Researcher: What surface does this nanobody cover on its target, a eukaryotic peptidylprolyl isomerase?

Target: PQAGDLIKLKYKAYLPSGQMFDSSEGPGRKPIAAKFKKQPILNPGVEEALATMKEGGKRVIQVPPAMAYGEKGIKIETKDGGSEYLVPPNAKLQYELELLSV

Starting nanobody: QVQLQESGGGLVQAGGSLRLSCAASAAISGFYLMGWYRQAPGKERAAAAAALGDGSVYAADSVKGRFTISRDNAKNTVYLQMNSLKPEDTAVYYCAAGYYGDDGLEYWGQGTQVTVSS

Modelled complex:
Amino acid sequence: PQAGDLIKLKYKAYLPSGQMFDSSEGPGRKPIAAKFKKQPILNPGVEEALATMKEGGKRVIQVPPAMAYGEKGIKIETKDGGSEYLVPPNAKLQYELELLSV
Amino acid sequence: QVQLQESGGGLVQAGGSLRLSCAASAAISGFYLMGWYRQAPGKERAAAAAALGDGSVYAADSVKGRFTISRDNAKNTVYLQMNSLKPEDTAVYYCAAGYYGDDGLEYWGQGTQVTVSS
């Protein structure tokens, strides 16, 4: 895709443990529709991969923490009022990507 | 250099609703992570709800089904709609946003108090 192209993207995202933490395919979800390089698409690691993908392409990528959520990760409130990580610090993430249209 | 300004907090009775707003001084379409964090007395500050770019929206189990995060890119504003409020939702709520990398969330608002009376 070129900058400004309207793309449609399916994805599944996994923690280093193998647990899925995000997906475009759950209830009420649909593929991301976004203008490439005009809107943030998930994280910079995913955007780098999209730059070399073609319409209909499928790719599995590893995203280093520096191009995802870094040493801070994403901390979310727990049921008991404490906190836990949705995405752990320094997590290397796996994304399964399918570029549906360009 | 990005400034975030929260509004919409206040006192509300249990079962009520509030809508928090976070106005940004720059286009919010440029952020990969945006969230509403809260800190109650004696508790750690943590995300009640977060948005990952134009991807998924997450809500903590404690607020799932009651809180909805949304954004209006034309107004550079992020919202937190809070329904069915409970006394345990009493906290200072912070809007936060950032880019990728080691620094994580780089920009924080000053906070707005939400107090839910029984």

Modeller: The nanobody's framework pairs backbone to backbone with the target strand at K75 and E77. CDR2 lies by target D22, R29 and Y69, while CDR1 and CDR3 reach the region around target P44. Numbering is sequential along each chain, and all edits are in the nanobody. The structures and outcomes come from a prediction model, so real binding may differ.

Researcher: Would you expect G30E with G55L to loosen the nanobody's hold?

Modeller: Yes, the predicted hold loosens, so the starting design remains the current lead. G30 in CDR1 only grazes target P40, and G55 in CDR2 grazes target R29. The mutant has no reliable pose, so contacts cannot explain the loss.

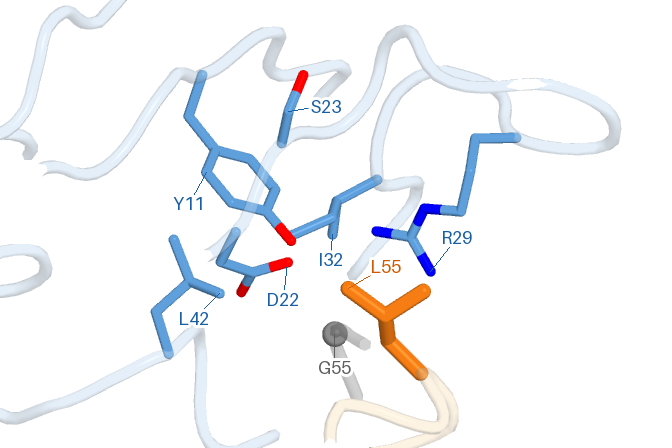
G55L laid onto the earlier pose near target D22, R29 and I32, with the old residue gray, the new one orange and target residues blue. Only one of the repeated predictions is pictured each time, with dashes for its possible hydrogen bonds; a bond that most other predictions lack is treated as absent in the text.

Researcher: How does Y58V, in CDR2, affect recognition of the target?

Modeller: Predicted recognition improves, and this becomes the current lead. Tyrosine hydrogen-bonds to the backbone of target F21 and rests against L86. Valine keeps only the L86 contact, while nanobody D54 gains a hydrogen bond to target Q39. A compact hydrophobic side chain seems sufficient here and may let the loop settle better.

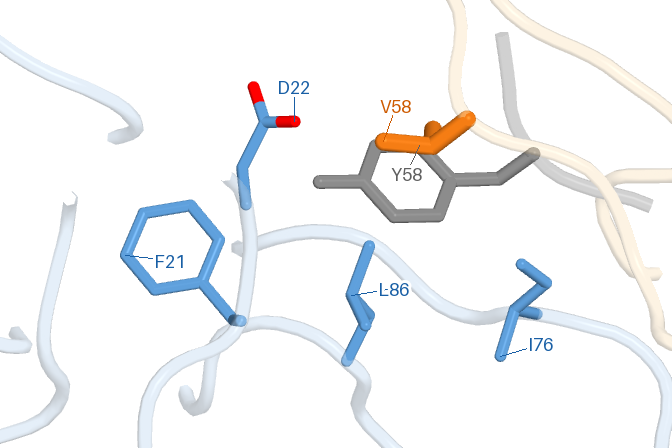
Y58V beside target F21, I76 and L86.

Researcher: Up, down or flat: binding after G53N and G55F?

Modeller: Up in the prediction, and both edits carry forward. These CDR2 glycines hardly reach the target. N53 hydrogen-bonds to target D22 and lies against L42, while F55 covers target I32 and A34 and bonds through its backbone to R29. Nanobody L33 and L52 gain contacts with target Y69, though D54 and S56 lose hydrogen bonds. Filling unused space probably helps, but the credit cannot be divided.

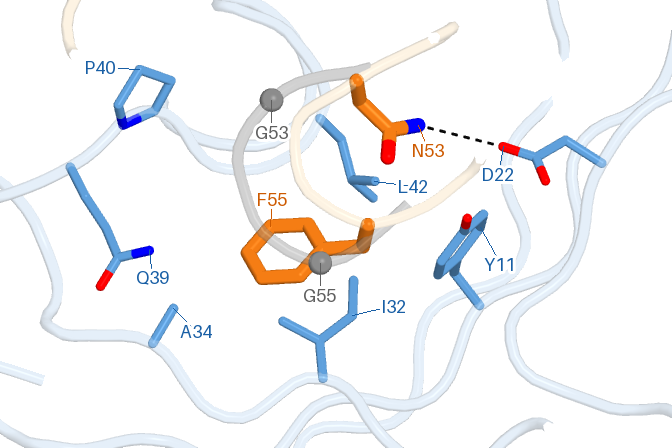
G53N and G55F among target D22, I32, A34 and L42.

Researcher: Is a mutant with N53D, Y100L and G101I likely to gain or lose affinity?

Modeller: It is predicted to lose a great deal, so the current lead stays. D53 trades the hydrogen bond with target D22 for one to the L42 backbone, perhaps because the acids repel. In CDR3, position 100 moves from target P44 to Y69, and I101 meets P44 but lacks glycine's backbone bond to A66. Any of these could contribute.

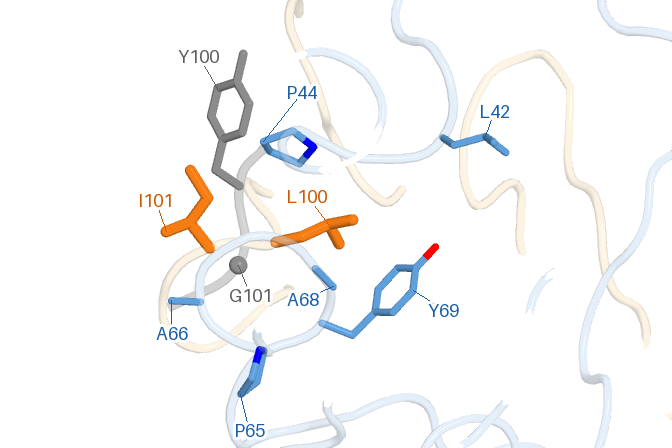
Y100L and G101I near target P44, A66 and Y69.

Researcher: Where does the F55M and L105I mutant stand against the current lead?

Modeller: Far behind in predicted binding, and it is dropped. Methionine keeps target I32 but loses phenylalanine's contacts with A34 and R29. Position 105, in CDR3, only skims the target with either residue. Nanobody L52 also leaves target L86, and G101 loses its bond to A66. A flexible chain may cover this patch less well than a ring, though F55M is not isolated.

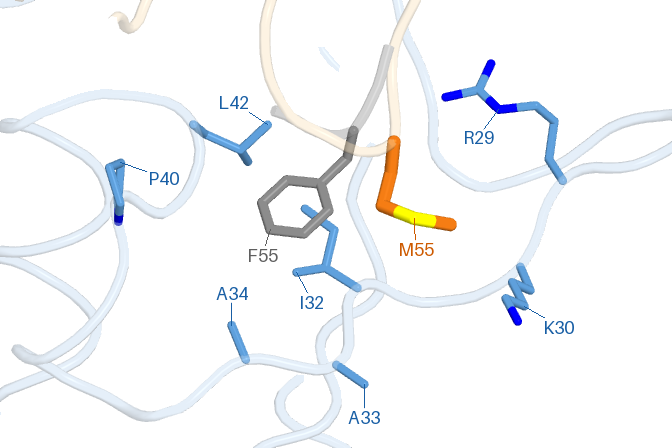
F55M near target R29, I32 and A34.

Researcher: Are D54P, S56R and D103G together favourable for binding?

Modeller: Yes, they are predicted to be, and this mutant becomes the current lead. D54 scarcely meets the target, whereas proline settles against its P40, I41 and L42. R56 turns serine's hydrogen bond with target D22 into a salt bridge, despite the positive R29 nearby. In CDR3, G103 makes no steady contact but removes an acid from beside target E71. Nanobody N53 also gains a bond to target Y11. Better packing and charge matching plausibly outweigh the backbone bonds lost at F55 and G101.

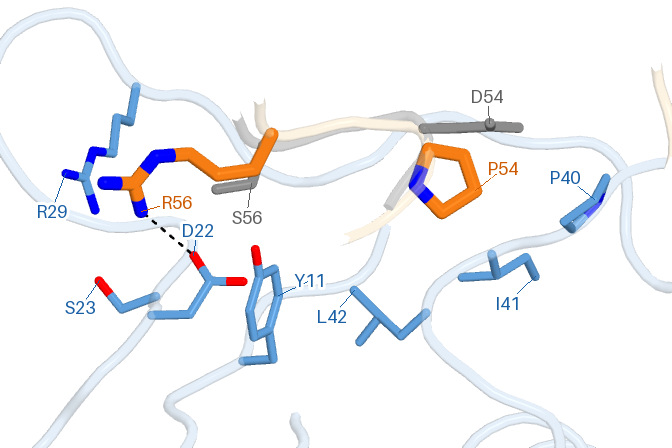
D54P and S56R by target D22, R29, P40, I41 and L42.

Researcher: Would you expect N53L with D102G to loosen the hold?

Modeller: Yes, sharply in the model, so neither is kept. Leucine cannot make asparagine's hydrogen bonds to target Y11 and D22, and only brushes L42. Nanobody L52 loses its contacts with target D22 and Y69 too. In CDR3, D102 has no steady partner and glycine just grazes target A66, so position 53 is the likelier cause.

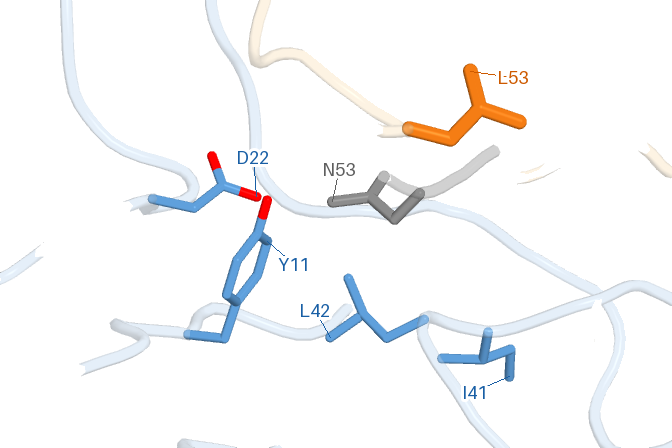
N53L facing target Y11, D22 and L42.

Researcher: What do Y32L, F55I and D102M do to recognition?

Modeller: Predicted recognition suffers, and the current lead stands. Y32, in CDR1, lies against target N43 and P44, while leucine finds no lasting contact. I55 keeps target I32 but loses I41, and M102 merely brushes A66. Nanobody N53 also loses its bond to target Y11. Lost packing is a plausible cause, though no single edit can be blamed.

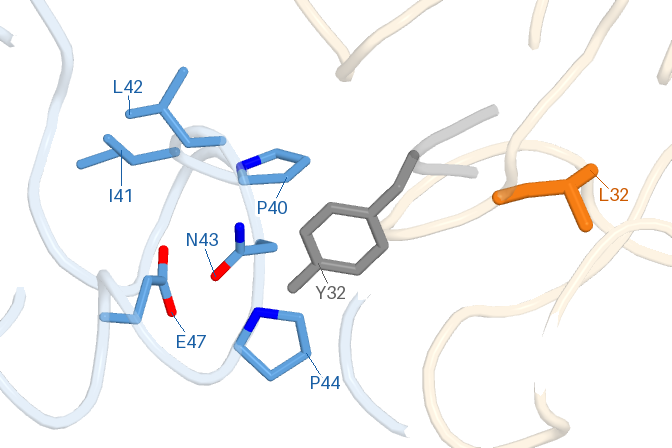
Y32L near target P40, N43 and P44.

Researcher: Up, down or flat after Y32K?

Modeller: Predicted binding goes down, so tyrosine stays. Lysine rests on target P40 in place of N43 and P44. Nothing else is gained on that patch, which may be why a new contact between nanobody L52 and target F21 does not compensate.

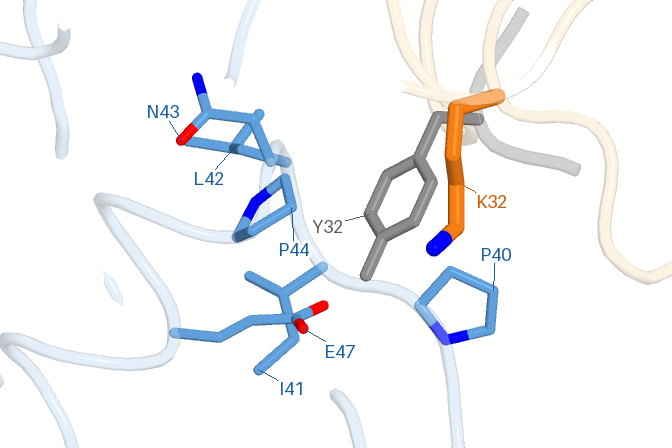
Y32K beside target P40, N43, P44 and E47.

Researcher: Is N53W with D102S likely to gain or lose affinity?

Modeller: A large loss is predicted, and the pair is discarded. Tryptophan gives up the bonds to target Y11 and D22 and hardly touches L42. Its neighbours shift too: nanobody L52 loses target D22 and Y69, and P54 leaves target P40. Position 102 has no steady partner either way. The ring is probably too bulky for this partly polar site.

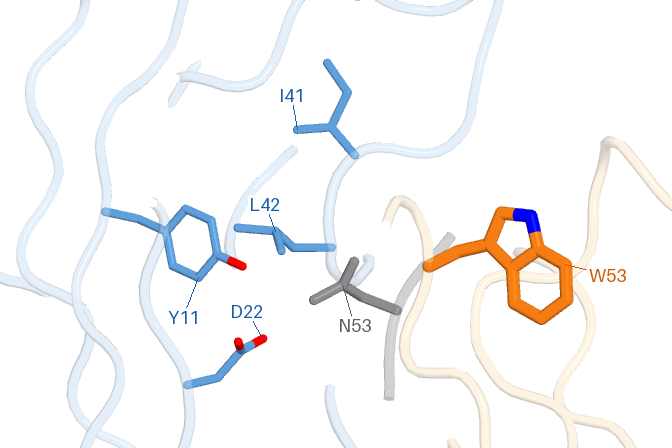
N53W facing target Y11, D22, I41 and L42.

Researcher: Where does L52I with N53S stand against the current lead?

Modeller: About level in the prediction, so the lead is unchanged. Like leucine, I52 touches target I74 and L86 and bonds through its backbone to Y69, though its packing shifts from D22 to Y69. Serine keeps target L42 without asparagine's bonds to Y11 and D22. Those bonds therefore seem dispensable, at least alongside I52, and a small, neutral polar residue may be what matters.

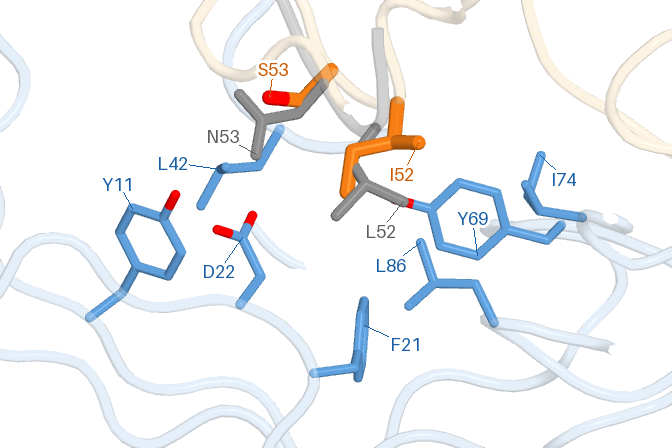
L52I and N53S among target Y11, D22, Y69, I74 and L86.

Researcher: Is D102G on its own favourable?

Modeller: Yes, the model favours it, and it joins the current lead. Aspartate has no steady contact, and glycine only skims target P44 and A66. However, nanobody G103 gains a backbone bond to A66, while Y100 leaves target P44. Glycine may let CDR3 bend closer to the target's backbone. This also points to N53L as the harmful edit in their earlier pairing.

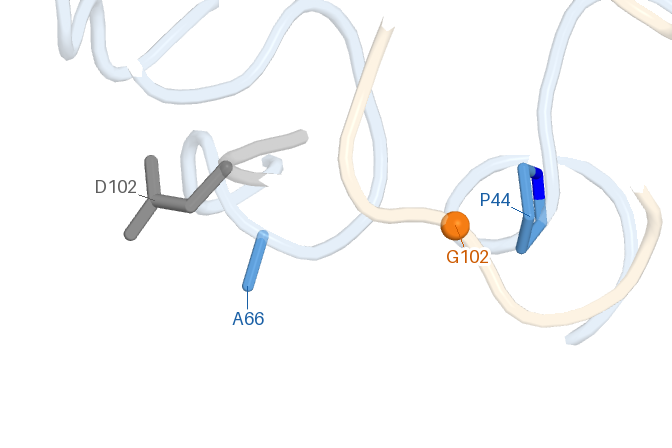
D102G near target P44 and A66, with the old binder laid onto the new pose.

Researcher: Would you expect F31Y, N53D and R56W to loosen the hold?

Modeller: Yes, the predicted hold is far looser, and none is kept. Position 31, in CDR1, loses its faint touch on target P40. D53 keeps target L42 but loses the bonds to Y11 and D22, placing a negative charge beside that acid. W56 lies against target F21, D22 and L86 but cannot form arginine's salt bridge. Nanobody Y32 also loses target N43 and A68. Replacing attraction to D22 with repulsion is a likely contributor.

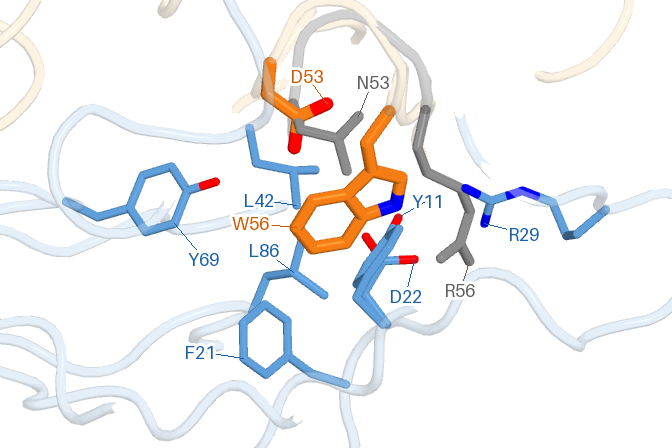
N53D and R56W around target Y11, F21, D22 and L86.

Researcher: How does R56K affect recognition?

Modeller: It suffers in the prediction, so arginine stays. Both residues form a salt bridge with target D22 and lie against R29. Elsewhere, nanobody V58 gains target I76 and Y32 loses packing with target A68. The contacts offer no clear explanation, though arginine's flat, spread-out charge may fit better.

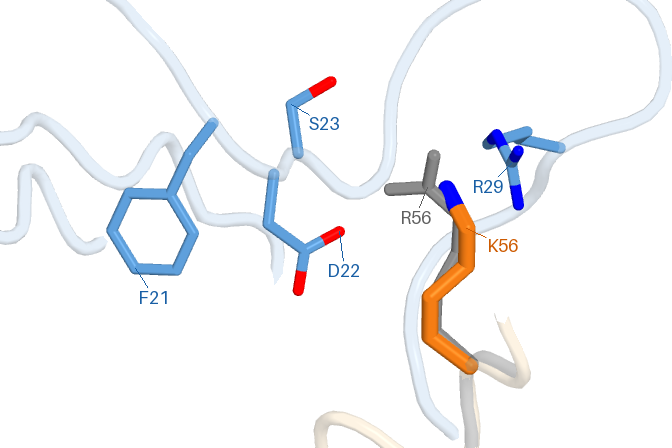
R56K near target D22 and R29.

Researcher: Up, down or flat after Y32S and L105Y?

Modeller: Predicted binding goes up, making this the current lead. Serine gives up tyrosine's contacts with target N43, P44 and A68 and only grazes P40. Y105 rests on target I74, as leucine does. Nanobody Y100 now reaches target P40 and also covers N43, P44 and E47, while framework K43 meets target G81. A small residue at 32 may make room for Y100, but neither edit is isolated.

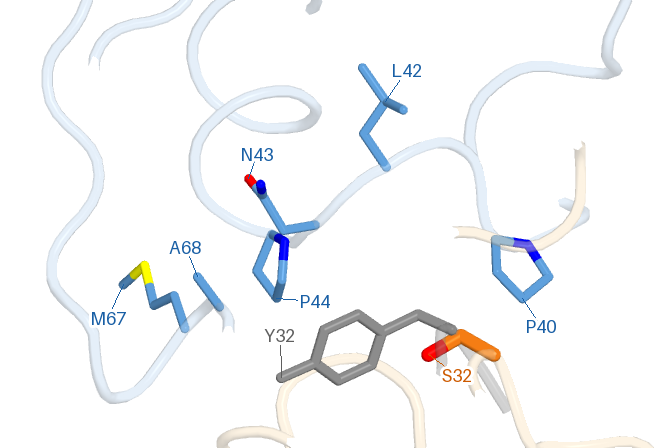
Y32S near target P40, N43, P44 and A68.

Researcher: Is P54L with F55L likely to gain or lose affinity?

Modeller: It is expected to lose heavily, so the lead holds. L54 still meets target P40, and L55 keeps I32 but loses I41. Nanobody N53 loses its bonds to target Y11 and D22, and L52 leaves target L86. Proline's rigidity and the aromatic ring may together hold CDR2 in place.

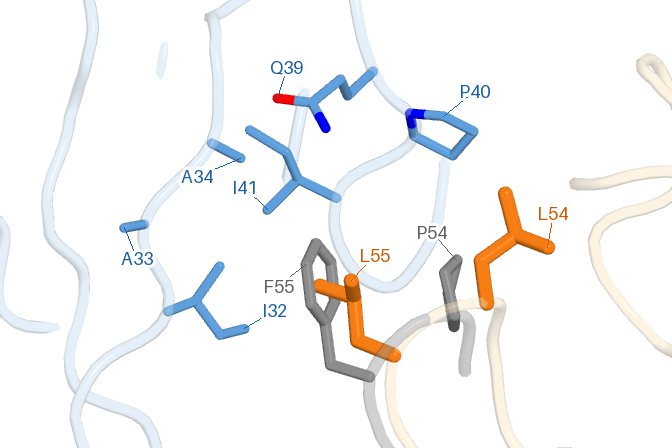
P54L and F55L by target I32, P40 and I41.

Researcher: Where does G104A, in CDR3, stand against the current lead?

Modeller: Behind in predicted binding, so glycine stays. Alanine keeps the backbone bond to target A68 and adds contact with Y69. Yet nanobody G103, Y100 and K43 lose hydrogen bonds to the target backbone at A66, N43 and G81, respectively. Even a methyl group may disturb this closely fitted loop.

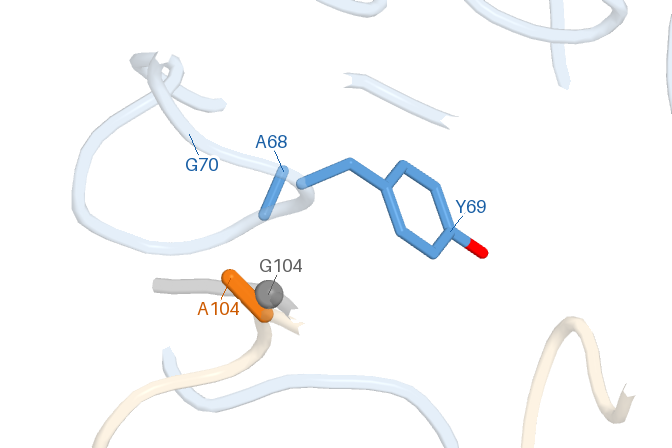
G104A against target A68, Y69 and G70.

Researcher: Is L52E with P54W favourable?

Modeller: No, it is predicted to be unfavourable and is dropped. L52 lies against target D22 and L86 with a backbone bond to Y69, and P54 rests on target P40. The model cannot place the mutant confidently, so its contacts are unknown. An acid near D22 and extra bulk near P40 are both possible causes.

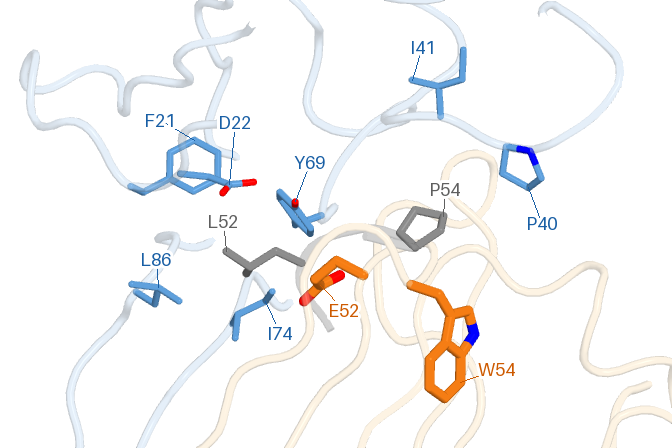
L52E and P54W laid onto the earlier pose near target D22, P40, Y69 and L86.

Researcher: Which design comes out best overall?

Modeller: The one carrying Y32S, G53N, D54P, G55F, S56R, Y58V, D102G, D103G and L105Y. Its predicted binding is far better than the starting design's, and its modelled interface is confident.

Final nanobody: QVQLQESGGGLVQAGGSLRLSCAASAAISGFSLMGWYRQAPGKERAAAAAALNPFRVVAADSVKGRFTISRDNAKNTVYLQMNSLKPEDTAVYYCAAGYYGGGGYEYWGQGTQVTVSS

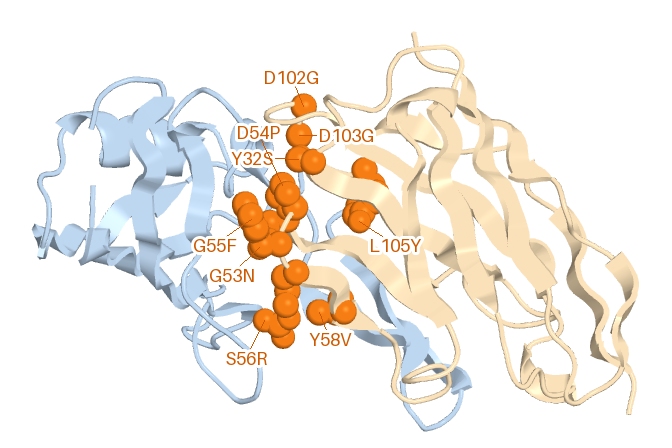
The whole final complex, with the target pale blue, the nanobody pale orange and side chains that differ from the start as orange spheres.

Researcher: What does this target want from a binder?

Modeller: The predictions favour a binder resting on a framework anchor, here unedited. Nanobody A47 pairs with the target backbone at K75 and E77, while R38, E44 and D61 form salt bridges with target E77, K75 and K79, respectively.

In CDR2 they favour leucine or possibly isoleucine at 52, a small neutral polar residue at 53, and proline at 54 and phenylalanine at 55 over target P40, I41 and I32. Arginine at 56 suits target D22, and valine at 58 suits I76 and L86. In CDR3 they favour Y100 across target P40, N43, P44 and E47, with glycines at 102 to 104 following the target backbone from A66 to G70. Y105 on target I74 is supported only together with serine at 32.

They argue against acids near target D22, large hydrophobic residues at 53 and losing the ring at 55, although that evidence comes from combined edits. Single edits argue against lysine at 32 or 56 and alanine at 104.